Side-chain swaps in a minibinder against WD repeat-containing protein 91

The target is WD repeat-containing protein 91 from Eucarida.

Target sequence: MDGGVVNSCFMNHNGGLLVCGCNDGSVRIIDLRRPDVVASWPAHQGEVFTVRLSPQENNIYTIGSDNRFACWSMAQTGAHVMDQVLHERAAGPFLVGVGGASGGSGGRSVLLRPYGPLFALHQDGEHLLTCSPTGPIIYKVGDSGLEQVMAVGSSKTSVMTVDWCHTLQCGTSVAAALDGSVSVATLMHQ

Starting binder: GKIRIEFEPEPKIIGGFLQFNFKVKADDDDDDADAEDIARAARRLIREMPAYFEDEVKEYLER

Co-folded model of the target and the binder:
């Protein structure tokens, strides 16, 4: 296999395919039974940090260091479905501007590594819990993009990883932020 | 490096969520934990703590 280092991977339900997000911005699909790379395409400008399959396995969801969410087709392998910018800052929660770069060609942003996955998919396949500079956000996946449904609390520093655990009826979210804050939150019943 | 976990004793209600808060810090008083140590601790907390808090969440919601 050629290409960049794998940042995130996700196995399909039957265990035959591994979908990988790479630090060179590509998404690759590996047939584990051959094994062989059966598809590869450029997905993001920068690194692909997190990749997941929709529960029906018809879509691939990605978040990259370019602060974009993107959806790709599994059926038409790698075909672009949609993308959008997730946050107000152009670089997202994972880039910090660094003045005085050693190089004289101007400063470079320092890419902070996520602490883990940048989004978690709800079991219903219609909602995502995502990282953001100001706290976790729940989006609903719509036909033409993501619709923000609610903010889960707030954070003084960027959220660096999230998870969604479904041991309670509505699920419990967990988020870790850059300053070491960790929150565990569940939706209160009405 | 070594880390410790500080825990806020009272949960908060924020935007319709019941939220428990923790702070991951370096174990040494004068040292900051580096990003890798924080990431490892956070990933562990994310995997383990929701199950640990399941009973406490249910009890609080029944008040």
């Amino acid at each position: 296999m050629d290409g960049g280092v794998v940042n995130s991977c996700f196995m399909n339900h039957n265990g035959g395919l591994l979908v990988c997000g790479c630090n060179d911005g590509s998404v690759r699909i590996i047939d584990l039974r051959r094994p062989d790379v059966v598809a590869s395409w450029p997905a993001h400008q920068g690194e692909v940090f997190t990749v997941r399959l929709s529960p029906q396995e018809n879509n691939i969801y990605t978040i990259g260091s370019d602060n974009r969410f993107a959806c790709w087709s599994m059926a038409q392998t790698g075909a672009h479905v949609m993308d959008q910018v997730l946050h107000e800052r152009a670089a997202g929660p994972f880039l910090v501007g660094v003045g005085g770069a050693s190089g004289g060609s101007g400063g470079r942003s320092v890419l902070l590594r996520p602490y883990g996955p940048l989004f978690a998919l709800h079991q219903d396949g219609e909602h995502l819990l995502t990282c953001s500079p100001t706290g976790p956000i729940i989006y609903k996946v719509g036909d033409s993009g993501l619709e923000q449904v609610m903010a889960v609390g707030s954070s003084k520093t960027s959220v660096m990883t999230v998870d969604w655990c479904h041991t309670l009826q509505c699920g419990t979210s967990v988020a870790a932020a850059l300053d070491g804050s960790v929150s565990v939150a569940t939706l209160m019943h009405q | 490096g070594k880390i410790r976990i500080e825990f806020e004793p009272e949960p908060k209600i924020i935007g319709g969520f019941l939220q428990f808060n923790f702070k991951v810090k370096a174990d040494d008083d004068d040292d900051d934990a580096d990003a890798e140590d924080i990431a490892r601790a956070a990933r562990r907390l994310i995997r383990e703590m929701p199950a640990y808090f399941e009973d406490e969440v249910k009890e609080y919601l029944e008040r």

All structures and binding effects here are predicted by computer, not measured.

1. Problem: Explain what L18Q/Q19Y/K58I does to the binding of the starting design. Solution: It is predicted to impair binding, so the start remains the incumbent. Originally, binder strand residue L18 pairs backbones with target T186 and touches M188, Q19 lies against target S183 and A185, and helix residue K58 meets target L168. The variant cannot be placed reliably, leaving the cause open.

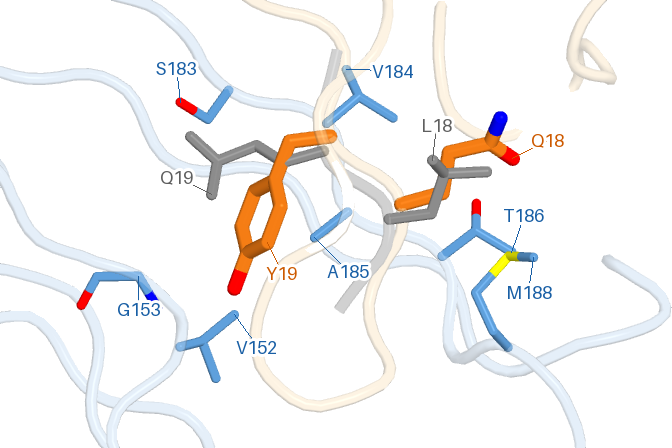
Q19Y and L18Q near target S183, A185, T186 and M188, with old side chains gray, new ones orange and target residues blue. Throughout, dashed lines are the polar contacts of just the one model drawn; the text counts only contacts that most of the models share.

2. Problem: Can you tell me whether F17W/V24F damages the interface? Solution: Yes, predicted binding suffers, and the incumbent stays. Binder F17 nestles among target M150, V152, A185, T186 and L187, while V24 pairs backbones with target G180. Larger rings may crowd either site, but there is no dependable model of the variant to show this.

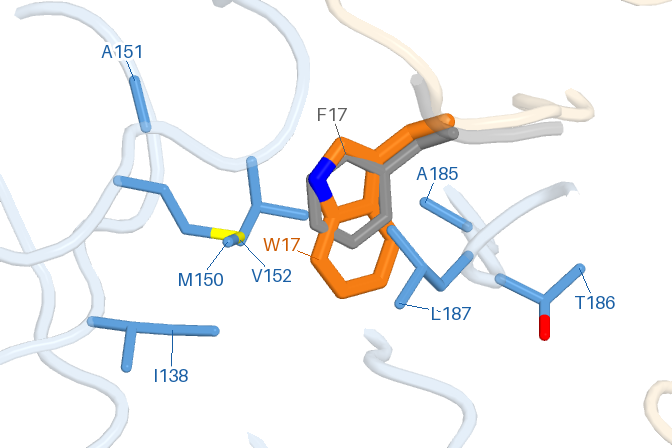
F17W beside target M150, V152, A185 and L187.

3. Problem: Could G16V/F17Y/K23H cost the binder some of its grip? Solution: Yes, the modelled grip loosens, and the swaps are dropped. Binder loop residue V16 keeps the backbone bond to target M188 and adds contact with L187. However, Y17 loses target V152, and H23 gives up the lysine's salt bridge and hydrogen bond to target D179. Either loss could contribute.

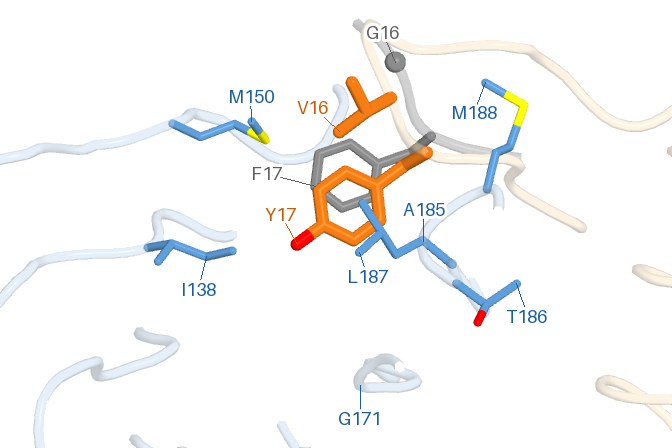
F17Y and G16V near target M150, L187 and M188.

4. Problem: True or false: F20W/I46F would boost affinity for the target. Solution: True, predicted affinity goes up, and this variant becomes the incumbent. On the binder's strand, W20 retains the backbone bond to target V184. On its helix, F46 keeps target D163 and V174 while exchanging T161 for W164 and C165. The broad ring may cover this surface better than isoleucine, though the gain belongs to the pair.

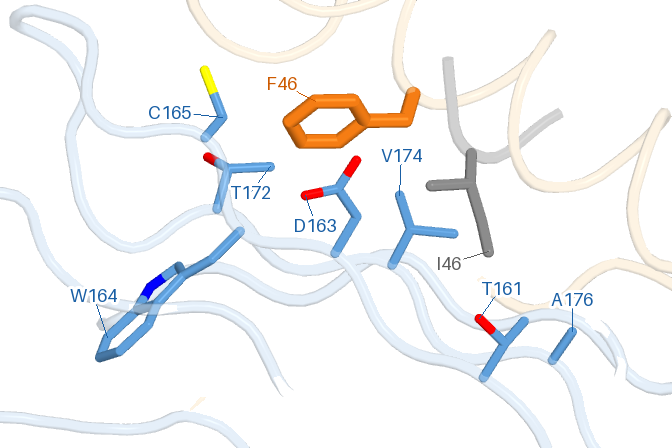
I46F against target D163, W164, C165 and V174.

5. Problem: If you tried L18E/N21H/V24H, what outcome would you anticipate? Solution: A large predicted decline, so the incumbent stands. Binder L18 and V24 pair backbones with target T186 and G180, whereas N21 only grazes the target. The variant has no trustworthy bound arrangement. Charged or polar replacements for two hydrophobic residues may unsettle the pairing strand.

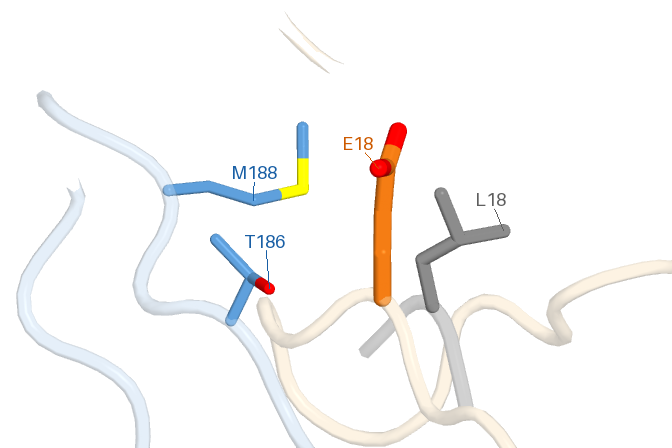
L18E beside target T186 and M188.

6. Problem: Could K23Q/A39K/Y52E give the binder a tighter hold? Solution: Yes, a tighter hold is predicted, making this the incumbent. Binder Q23 loses the salt bridge to target D179, but still hydrogen-bonds to its backbone and now rests on target S181. K39 touches target Y115 as alanine did, and binder position 52 has no lasting contact either way. The benefit may be indirect, since binder L18 and W20 gain packing against target T186, and Q19 bonds to the backbone of target S154.

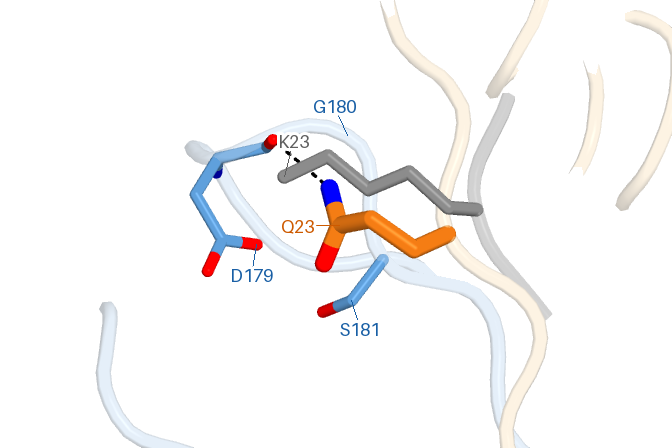
K23Q beside target D179, G180 and S181.

7. Problem: Explain what I13K/Q19L/F46L does to binding. Solution: It severely impairs predicted binding and is discarded. Binder K13 still meets target M188, but L19 cannot make the glutamine's hydrogen bond to target S154. L46 keeps target T161, D163 and V174 while losing V162, A175 and A176, which the incumbent's ring covers. That smaller footprint is a plausible cause, though it is not isolated here.

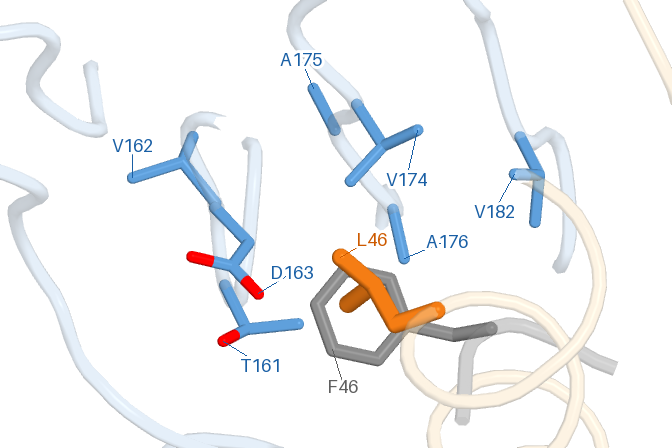
F46L over target T161, V162, D163, V174, A175 and A176.

8. Problem: Would you be able to tell me whether G16V/F17I/V24S damages the interface? Solution: Yes, computed binding suffers greatly, and the incumbent remains. Binder G16 and V24 secure the ends of the strand pairing at target M188 and G180, while F17 covers the hydrophobic patch around target M150. No convincing complex emerges, so lost hydrophobic packing is only a possible explanation.

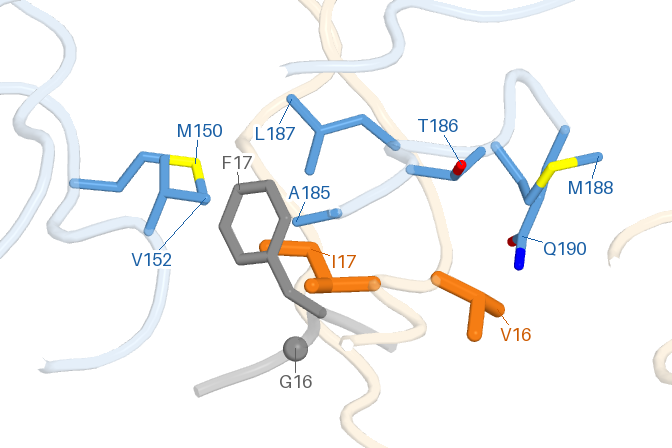
F17I and G16V near target M150, V152, L187 and M188.

9. Problem: Could P50V/E54D/K58R cost the binder some of its grip? Solution: No, the predicted grip tightens, and the variant takes over as incumbent. Binder V50 keeps target V174, trades C165 for D163 and H166, and forms a backbone hydrogen bond with H166. Removing proline restores a backbone NH and may relax the helix. The shorter D54 leaves target L168 to hydrogen-bond with T167, which binder R58 merely brushes. The swaps share the credit.

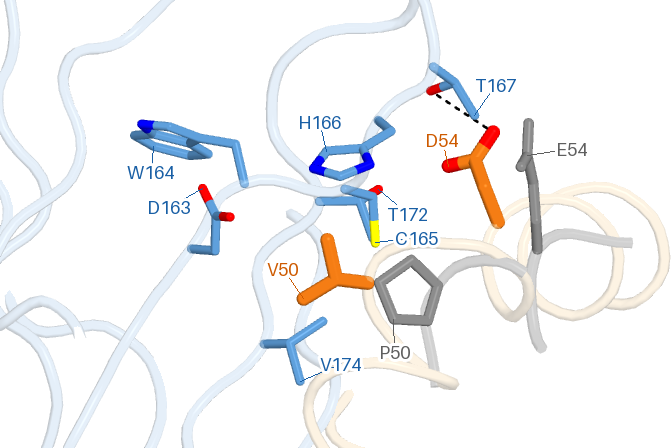
P50V and E54D near target D163, H166, T167 and V174.

10. Problem: True or false: A35P/L45F/L61A would boost affinity. Solution: False; predicted affinity falls sharply, and the incumbent is kept. Binder F45 touches target V182 as leucine did, and positions 35 and 61 have no steady partner before or after. Some contacts fade elsewhere, including binder M49 with target V174, but they hardly explain so large a fall. The swaps may disturb the binder's own helix or core.

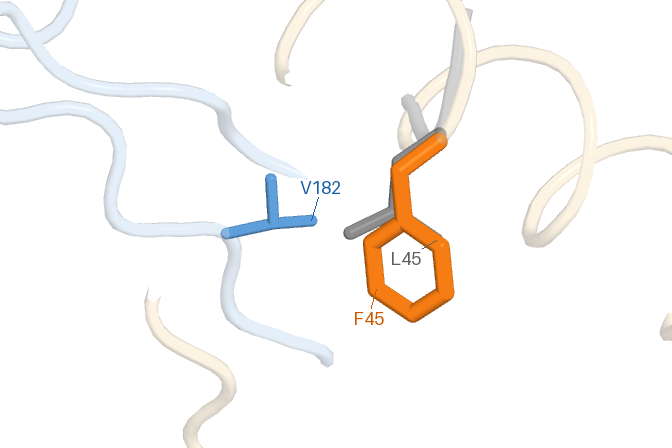
L45F beside target V182.

11. Problem: If you tried I13V/D54W, what would you anticipate for binding? Solution: A predicted decline, so neither swap is retained. Binder V13 preserves contact with target M188. W54 abandons the hydrogen bond to target T167 and lies against D163, W164 and C165 instead, while binder L18 and V57 lose their packing on target T186. The bulky ring may shift how the binder sits.

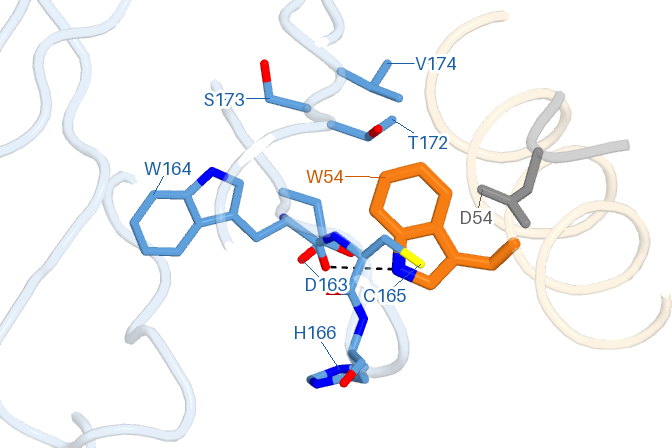
D54W near target D163, W164 and C165, with the old binder laid onto the new pose.

12. Problem: Could Q23R/K39A/R43H give the binder a tighter hold? Solution: No, the modelled hold is much looser, and the incumbent stays. Binder R23 still bonds to the backbone of target D179, A39 and H43 still touch target Y115, and H43 keeps the hydrogen bond there. Elsewhere, binder Q19, W20 and M49 lose target S154, T186 and V174, respectively. Contacts at the swapped sites do not explain the drop.

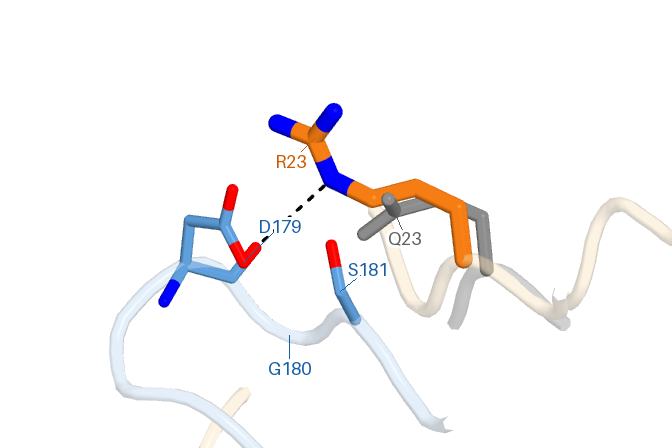
Q23R beside target D179, G180 and S181.

13. Problem: Explain what Q19V/N21K does to binding. Solution: It leaves predicted binding about unchanged, and the incumbent continues. Binder Q19 and N21 hydrogen-bond to target S154 and S183, whereas their replacements only skim the surface. The bond from binder V50 to target H166 also disappears, suggesting that none of these hydrogen bonds is essential.

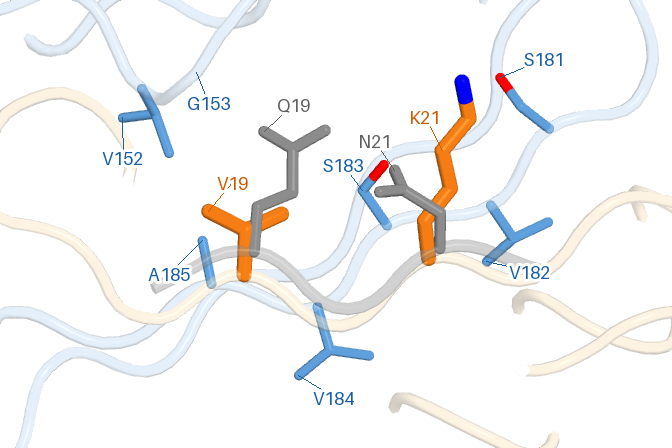
Q19V and N21K near target S181, S183 and A185.

14. Problem: Can you tell me whether A42M/V57Y damages the interface? Solution: Yes, binding is expected to suffer badly, so the variant is set aside. Binder A42 sits against target G180, while M42 reaches target T161, V174, A176 and V182, overlapping the patch used by binder F46. Y57 loses the valine's contact with target T186. Either larger side chain may push the helix out of its favored position.

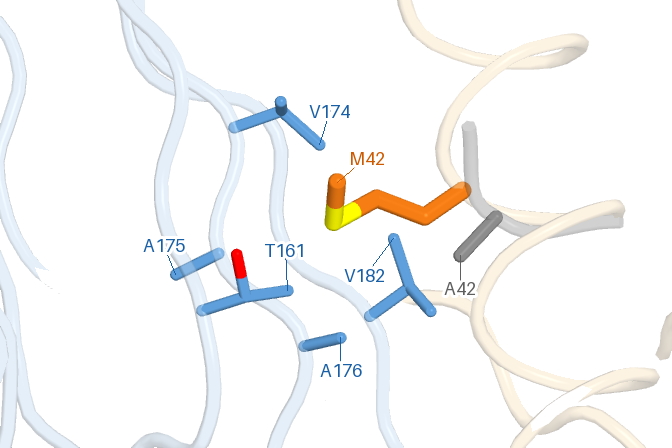
A42M near target T161, V174, A176 and V182, with the old binder laid onto the new pose.

15. Problem: Could I13K/D37A cost the binder some of its grip? Solution: No, the computed grip stays much as before, and the incumbent is unchanged. Binder K13 meets target M188 as isoleucine does, perhaps through its hydrocarbon stem, and position 37 has no stable contact either way. This tolerance suggests that I13K is not the main problem in variant 7.

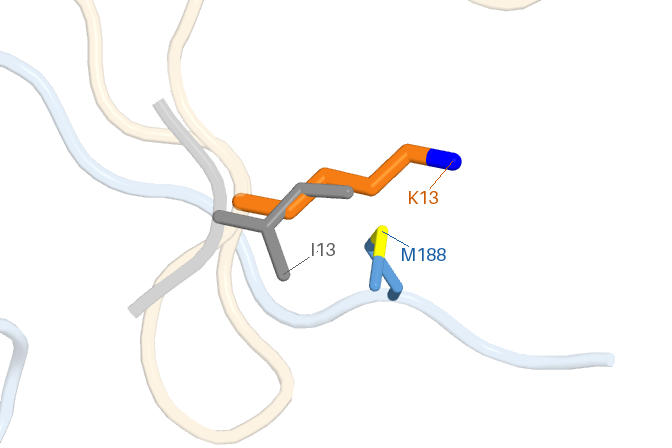
I13K beside target M188.

16. Problem: True or false: Q19R/F46L/F53L would boost affinity. Solution: False; predicted affinity drops steeply, and the swaps are rejected. Binder R19 loses the bond to target S154, and L53 touches target T186 instead of V184. L46 slips from target T161, V162, A175 and A176 toward C165, T172 and S173. Both variants containing F46L fare far worse, which suggests that the ring matters, although each carries other swaps.

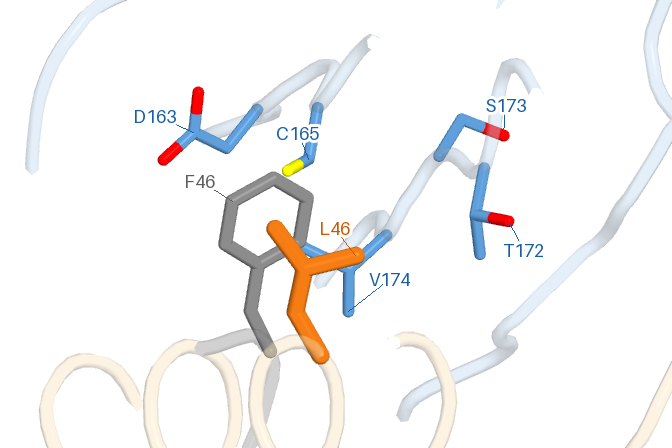
F46L near target D163, C165, T172 and V174, with the old binder laid onto the new pose.

17. Problem: If you tried Q19I/A51D/D54E, what outcome would you expect? Solution: A decline in modelled binding, leaving the incumbent in place. Binder I19 exchanges target S154 and S183 for A185, and D51 loses a faint touch on target H166. The longer E54 leaves target T167 for L168, while binder W20 loses packing on target V184 and T186. Since variant 13 tolerates losing the bond to target S154, these other changes may matter more.

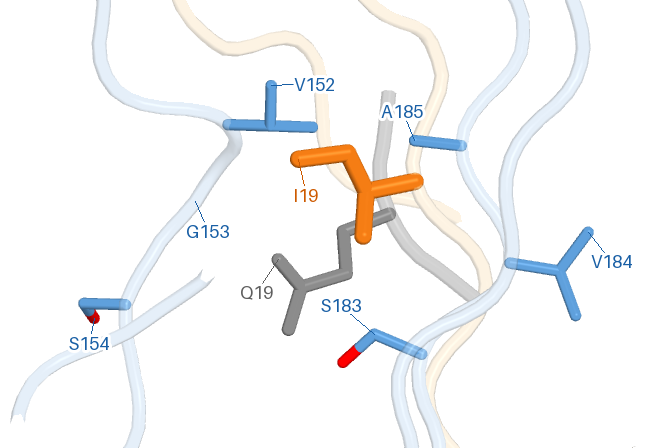
Q19I near target S154, S183 and A185.

The best design is variant 9, which accumulates F20W/K23Q/A39K/I46F/P50V/Y52E/E54D/K58R. It is predicted to bind far better than the start, and its interface is modelled with confidence.

Final binder: GKIRIEFEPEPKIIGGFLQWNFQVKADDDDDDADAEDIKRAARRLFREMVAEFDDEVREYLER

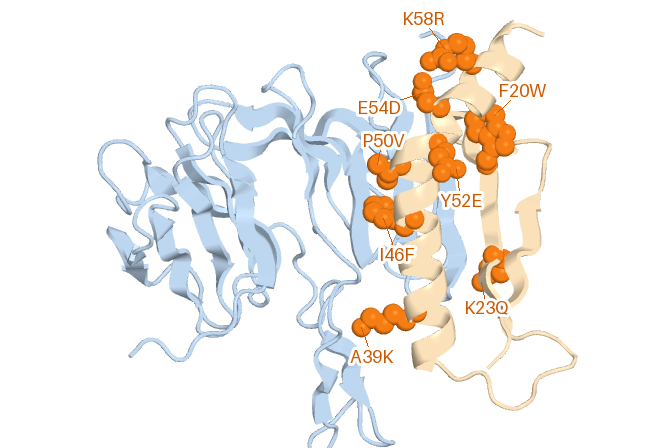
The final complex, with the target pale blue, the binder pale orange and side chains that differ from the start as orange spheres.

The predictions favor a binder whose residues 16 to 24 pair backbones with the target stretch from G180 to M188. Along it, they favor F17 on the hydrophobic patch at target M150 and V152, nonpolar L18 and V24, and aromatic W20 over target V184 and T186. Neutral binder Q23 can bond to target D179 without needing a salt bridge.

On the binder's helix, the favored set is aromatic F46 over target T161 to D163 and V174 to A176, V50 beside target H166, short polar D54 at target T167, and long K39 and R43 against target Y115. Binder positions 13, 19, 21 and 37 tolerate at least some change. Because the swaps come in groups, each preference is an inference. With that caution, the predictions argue against replacing binder F17, shrinking F46, putting polar residues at 18 or 24, or adding bulk at 42, 45, 54 or 57.